The target is a bacterial Smr domain-containing protein.

Target sequence: METLDLHGVRHSQVDEKIRCFLNFVDLPCEIVTGNSSEMKTIARKIIKEYNWFCHERDSYNHGTLIVTEDKI

Starting nanobody, numbered sequentially along the chain: QVQLVESGGGVVQTGDSLMLSCTVSGHHSSPIDVGWFRQTPRKQREFVAAIDYIDGITIYGNSVKGRFTVSRDNAKNMVYLRMNSLKPEDTAVYFCAVAYRYRDSSGELILENYWGQGTQVTVSS

Predicted complex (target, then binder):
């Protein structure tokens, strides 16, 4: 499962980095947003534009999104 | 129609470096992102690296982070993959690919990928 880590990525670059990642990797994949609500909002919006779904990986660790082709 | 040709593959030793090139040609009016993939007989095709058209933002697969660098020269329509600290596990056919993102008439996002023929990299112990 491929992982995009957004830690240390400038907010101005986050949108294109997510899009470039989603264009090439197989699903499921992971996007590490950390606890930033702003990064989660950006990531969820883009994933919805791709007609894909996401959920948090863990009930304890909310900083990682799993991206899937179908709703789980 | 976009065409991709990979070059620079060969046989090298563990610890060596190698640089692959991808020539992207053909007519296209939209920005394109370029990615590198690799395929071995034992595993599914693996994502290696990608670079976006506009800002040169790079993305790396988990197995190559810190060892491989993707770059591009838009004036020459070239994308490069520099592979350092090569291991036998890096032995594969390496492909470059391009991705287009566009919306169809219903507004739905469509993703199309086009692939090159691949170049063999073999890393000897």
């Amino acid at each position: 499962m491929e992982t995009l880590d957004l830690h240390g990525v400038r907010h101005s670059q986050v949108d294109e980095k997510i899009r470039c990642f989603l264009n090439f990797v197989d699903l499921p994949c992971e996007i590490v947003t950390g606890n930033s609500s702003e990064m989660k909002t950006i990531a969820r919006k883009i994933i919805k534009e791709y007609n894909w779904f996401c959920h948090e990986r863990d009930s304890y660790n909310h900083g990682t999104l799993i991206v899937t082709e179908d709703k789980i | 129609q976009v065409q991709l040709v990979e070059s620079g593959g060969g046989v090298v030793q563990t610890g060596d470096s190698l640089m692959l090139s991808c020539t992207v040609s053909g007519h296209h009016s939209s920005p394109i992102d370029v990615g590198w993939f690799r395929q071995t007989p034992r595993k599914q095709r693996e994502f290696v690296a990608a670079i976006d058209y506009i800002d040169g933002i790079t993305i790396y697969g988990n197995s190559v982070k810190g060892r491989f660098t993707v770059s591009r020269d838009n004036a020459k329509n070239m994308v490069y993959l520099r592979m350092n600290s090569l291991k036998p596990e890096d032995t594969a056919v390496y492909f470059c690919a391009v991705a287009y993102r566009y919306r169809d008439s219903s507004g739905e996002l469509i993703l199309e990928n086009y692939w090159g023929q691949g170049t063999q990299v073999t890393v000897s112990s």

All structures and binding outcomes here are computed predictions, with no experimental measurement behind them.

## Candidate 1

G35F+I57H is predicted to destabilize the complex severely. In the reference (the best design so far), G35 of CDR1 grazes target F24, and I57 of CDR2 packs against target Q13, E16 and K17. The candidate has no reliable pose, so neither mutation can be singled out.

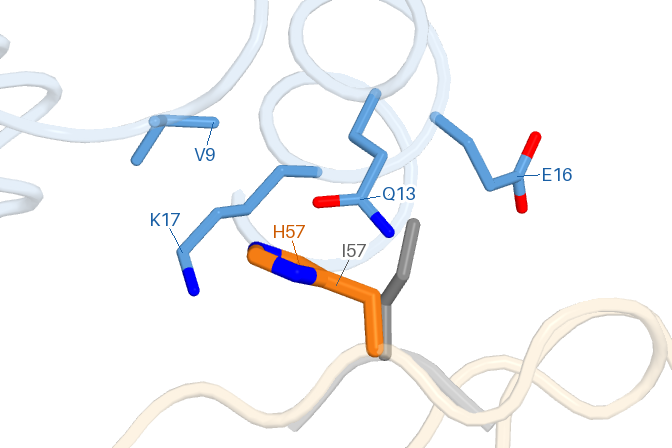
I57H overlaid on the earlier pose near target Q13, E16 and K17, with the old side chain gray, the new orange and target residues blue. Only one of the repeated predictions is pictured each time, with dashes for its possible hydrogen bonds; the description keeps to bonds found in a majority of the models.

## Candidate 2

Should the binder carry I59L+R101W+L109H, its predicted affinity falls sharply. In the reference, I59 of CDR2 rests on target K17, C20 and F21, while in CDR3, R101 forms a salt bridge with target E16 and L109 meets target E49 and Y50. Tryptophan cannot form that bridge, but without a dependable pose the cause remains open.

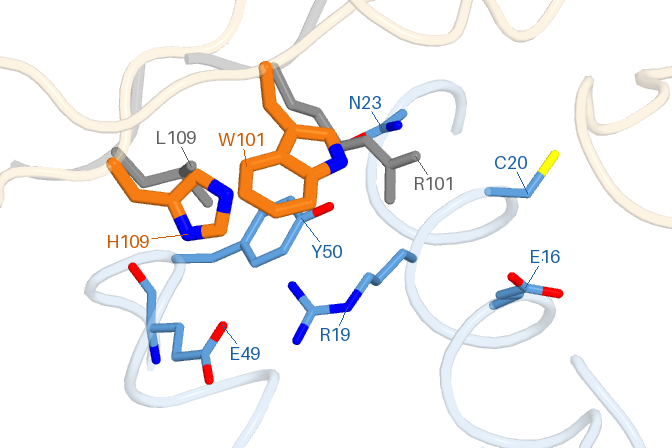
R101W and L109H with target E16, R19, E49 and Y50.

## Candidate 3

Under D55Y+L109F, predicted affinity goes up, and this becomes the reference. D55 in CDR2 has no stable partner, whereas Y55 packs against target Q13 and E16. F109 keeps the leucine's contacts with target E49 and Y50. Replacing a carboxylate with a ring near an acidic residue plausibly helps, though neither mutation is tested alone. The gain comes despite lost polar contacts, including the salt bridge from binder R45 to target D26.

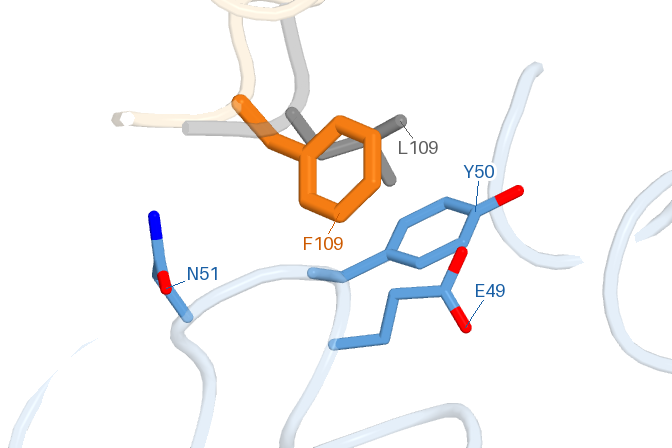
L109F with target E49, Y50 and N51.

## Candidate 4

G35R is predicted to destabilize the complex greatly, and no credible pose emerges. Glycine only brushes target F24, so a long, charged side chain here probably lacks both room and a polar partner.

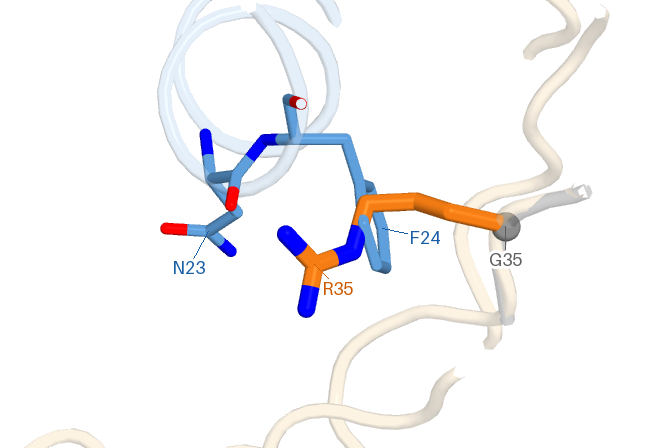
G35R overlaid on the earlier pose near target N23 and F24.

## Candidate 5

With V34I+L111M, predicted affinity holds about steady, and the reference stays. Position 34 in CDR1 remains marginal to target F24. In CDR3, M111 trades the leucine's contact with target N23 for target W52, while binder F109 leaves target E49. These conservative changes seem to shift contacts without net benefit.

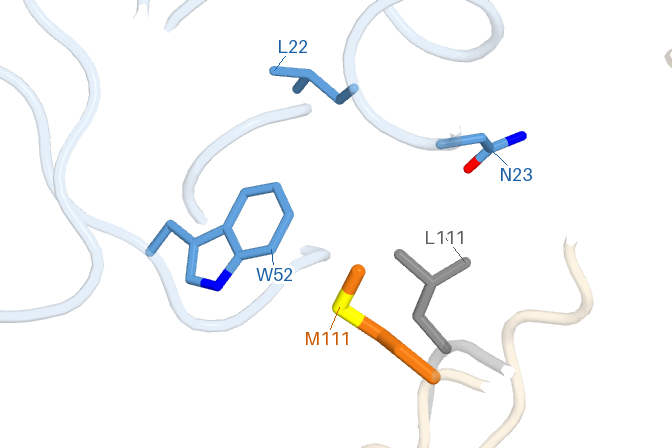
L111M with target L22, N23 and W52.

## Candidate 6

Under D33L+I59T, predicted affinity drops steeply, leaving no trustworthy pose. D33 in CDR1 lies against target C20 and F24, close to the like charge of target E16. Leucine removes that charge, while threonine puts a smaller, polar group where I59 covers target C20 and F21. Either change could be responsible.

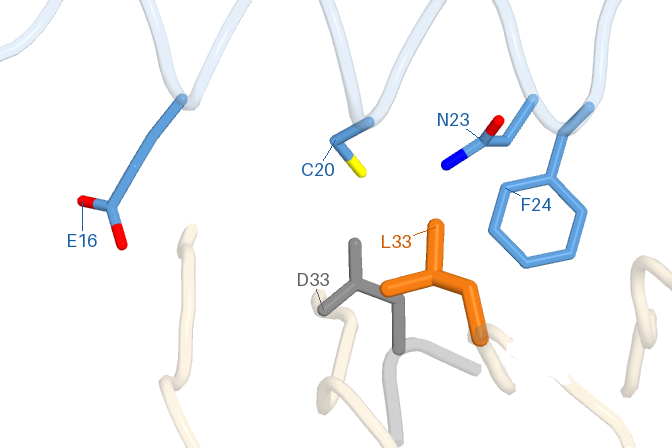
D33L with target E16, C20, N23 and F24.

## Candidate 7

A50I is predicted to destabilize the complex strongly. In CDR2, A50 sits against target F24, and isoleucine extends the contact to target C20. However, framework F47 loses target F24, binder Y55 loses target Q13, and framework N62 loses its hydrogen bond to the target M1 backbone. Although new contacts form at target E2 and L4, the extra bulk appears to disturb a close fit.

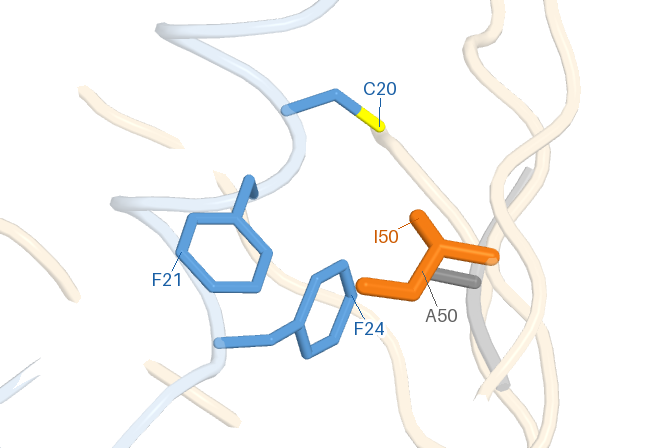
A50I with target C20, F21 and F24.

## Candidate 8

Should the binder carry I59L+R103F, its predicted affinity falls. L59 retains the isoleucine's partners, target K17, C20 and F21. In CDR3, F103 packs against target E49, which the arginine only skims. The contacts do not explain the decline.

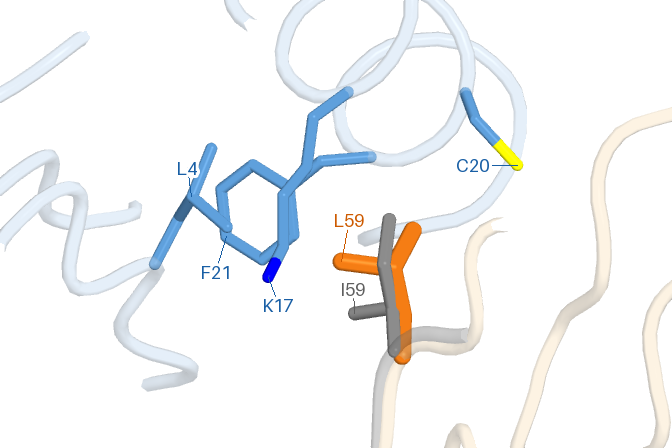
I59L with target L4, K17, C20 and F21.

## Candidate 9

Under G35V+I54N+R101N, predicted affinity goes down. V35 makes fuller contact with target F24, position 54 in CDR2 stays at the fringe of target E16, and N101 exchanges packing on target Y50 for a hydrogen bond to target N23. The salt bridge from binder R45 to target D26 returns, yet brings no net gain. Crowding at position 35 would fit the earlier results but is not isolated here.

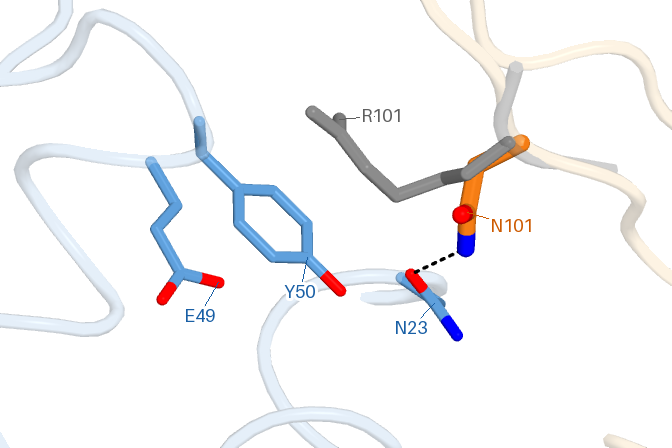
R101N with target N23, E49 and Y50.

## Candidate 10

I57L is predicted to stabilize the complex and is carried forward. Leucine keeps target Q13 and K17 but releases target E16. Nearby, the backbone of binder T58 regains a hydrogen bond to target K17, and binder I59 reaches target L4. Moving the side chain's branch point outward may let CDR2 settle better against the helix.

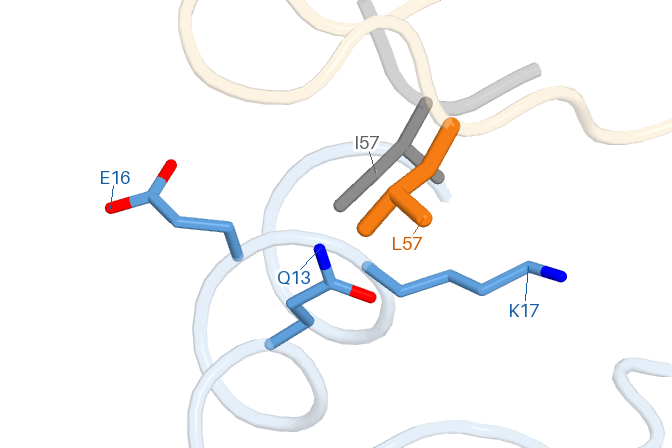
I57L with target Q13, E16 and K17.

## Candidate 11

With A97L+R101G, predicted affinity is roughly unchanged, so neither mutation is kept. In CDR3, L97 packs against target F24, which alanine hardly reaches. G101 gives up a hydrogen bond to the target L22 backbone and packing on target N23, Y50 and W52. Either those contacts contribute little, or L97 and new contacts from binder R103 and L111 compensate.

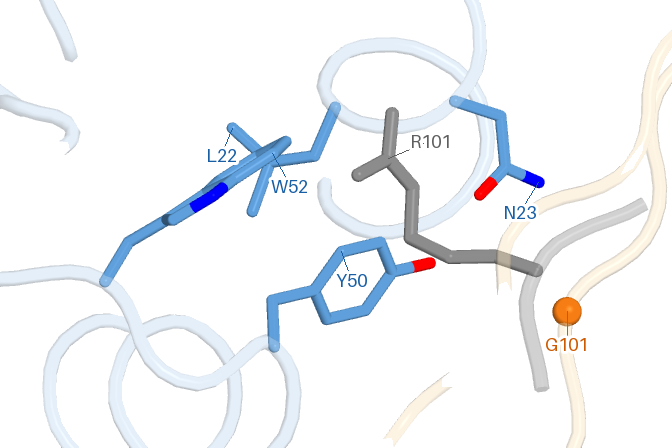
R101G with target L22, N23, Y50 and W52.

## Candidate 12

Under D52S+A99H+R103Y, predicted affinity goes up, giving a new reference. D52 in CDR2 places a negative charge near target E16, whereas serine hydrogen-bonds to that glutamate and still touches target C20. The backbones of binder I54 and Y55 now also bond to target E16. In CDR3, H99 keeps target F24 but loses target N23, and Y103 abandons the arginine's hydrogen bond to target N51. Relieved repulsion is a likely explanation, although D52S is not tested separately.

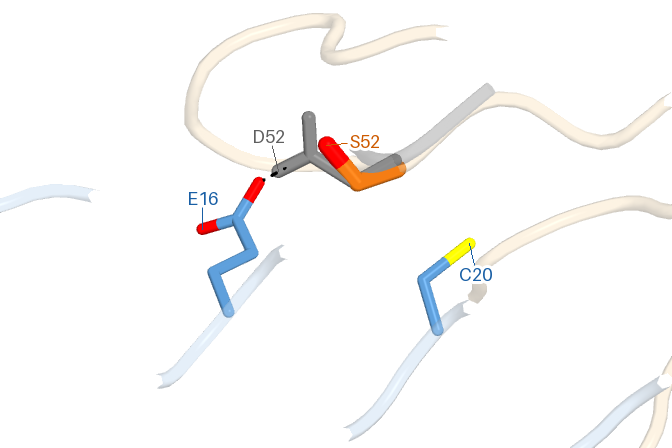
D52S with target E16 and C20.

## Candidate 13

G35W is predicted to destabilize the complex heavily. Unlike glycine, tryptophan presses against target N23 and F24, but binder D33 loses target F24, binder F47 loses target V25, and the backbone hydrogen bond from binder N62 to target E2 disappears. The ring probably wedges the surfaces apart.

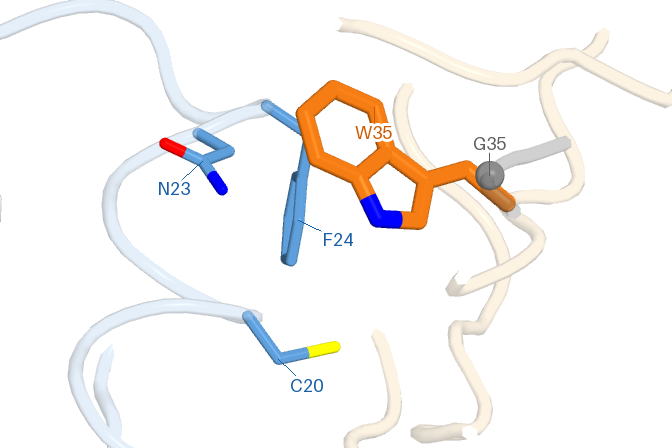
G35W with target C20, N23 and F24.

## Candidate 14

Should the binder carry V34Y+A50Y+Y55Q, its predicted affinity falls drastically, with no reliable pose. The mutations enlarge residues near target F24 and remove the ring lying on target Q13 and E16. Crowding at position 50 would agree with A50I, but the other changes may contribute.

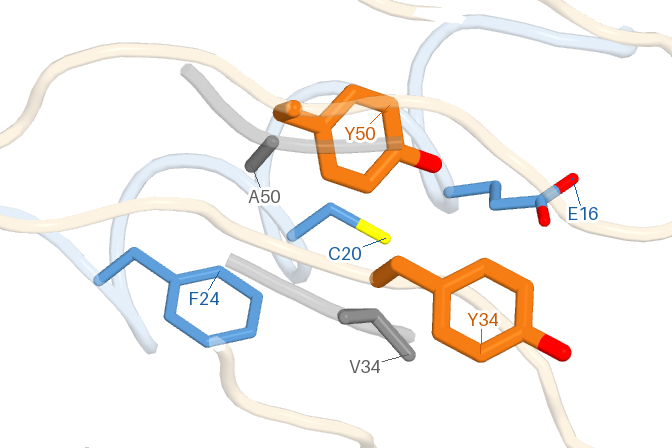
A50Y and V34Y with target E16, C20 and F24.

## Candidate 15

Under I54L+I59L, predicted affinity goes down. L54 preserves the backbone hydrogen bond to target E16, and L59 keeps target K17, C20 and F21. The framework, however, loses contact with target M1 and E2. Every candidate containing I59L fares worse, which suggests a preference for isoleucine's shape, though other mutations always accompany it.

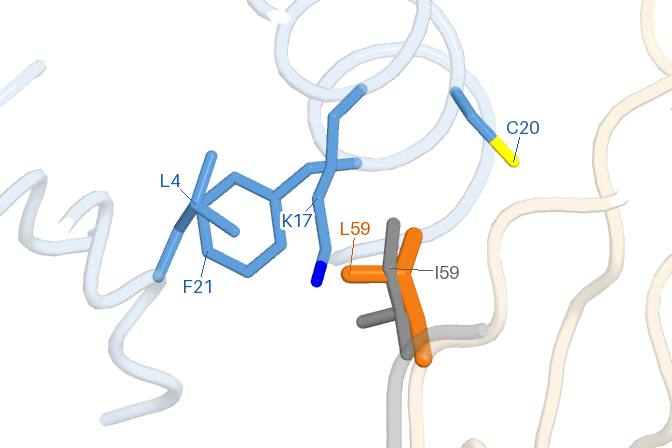
I59L with target L4, K17, C20 and F21.

## Candidate 16

I51M+Y55W+R101Y is predicted to destabilize the complex. Position 51 in CDR2 stays peripheral to target C20, W55 reproduces the tyrosine's contacts, and Y101 meets target R19 instead of the arginine's partner, target Y50. Framework E46 approaches target E2, a possible repulsion, but the contacts identify no clear cause.

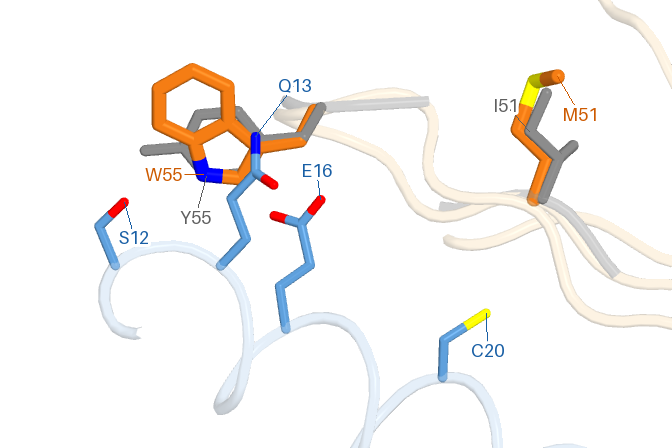
Y55W and I51M with target S12, Q13, E16 and C20.

## Candidate 17

With H99A+N113K, predicted affinity holds about steady, and the reference is retained. A99 keeps target F24 and recovers target N23. In CDR3, K113 just reaches those residues, where asparagine has no lasting contact. Histidine at position 99 thus seems dispensable, at least alongside K113.

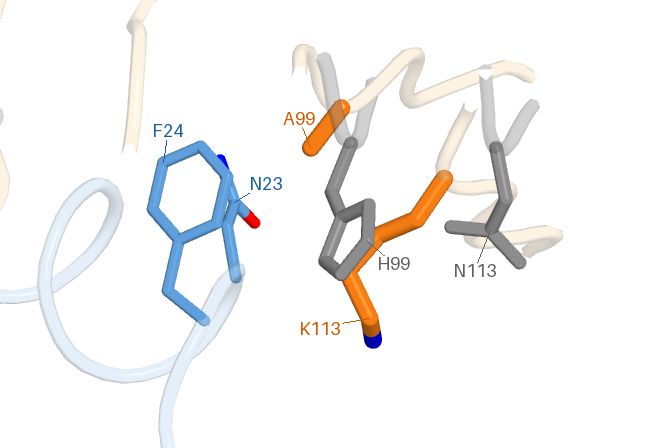
H99A and N113K with target N23 and F24.

## Candidate 18

Under D33S+T58S+H99A, predicted affinity goes down sharply. S33 keeps target F24 but loses target C20, S58 in CDR2 loses a faint contact with target K17, and A99 again touches target N23 and F24. Framework contacts with target M1, E2 and V25 also give way. Because H99A is tolerated in candidate 17, the serines are the likelier cause.

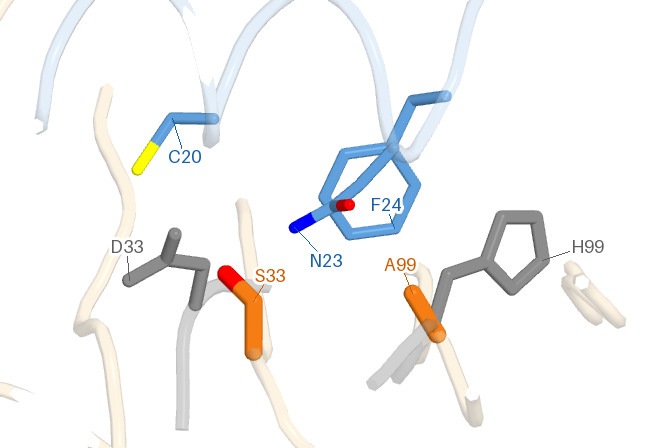
D33S and H99A with target C20, N23 and F24.

## Overall result

Candidate 12 is the best design, carrying D52S+D55Y+I57L+A99H+R103Y+L109F. It has a confidently modelled interface and is predicted to bind far better than the starting nanobody.

Final sequence: QVQLVESGGGVVQTGDSLMLSCTVSGHHSSPIDVGWFRQTPRKQREFVAAISYIYGLTIYGNSVKGRFTVSRDNAKNMVYLRMNSLKPEDTAVYFCAVHYRYYDSSGEFILENYWGQGTQVTVSS

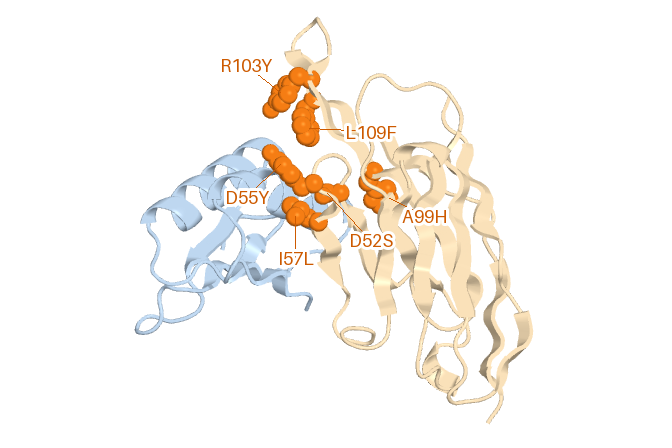
The final complex, with the target pale blue, the binder pale orange and side chains that differ from the start as orange spheres.

## What the predictions favor

The interface centers on the target helix running through Q13, E16, K17, C20, F21 and F24. Binder D33, F37, F47, A50 and H99 surround target F24, and the models favor keeping glycine at binder position 35 and alanine at 50. Larger residues at either position fare worse even when they add contacts.

Near target E16, the predictions favor a neutral CDR2, with a small hydrogen-bond donor at 52, backbone donors at 54 and 55, and tyrosine at 55, although these features arrive alongside other mutations. Leucine at 57, against target Q13 and K17, is the only gain isolated by a single mutation. Binder I59 provides hydrophobic cover for target C20 and F21 and, like D33, appears best retained. CDR3 contacts vary more and show no clear side-chain requirement.

The predictions argue against bulk at binder positions 35 and 50, acidic residues at 52 and 55, and changes that pull framework F47 and N62 away from the target's N-terminus.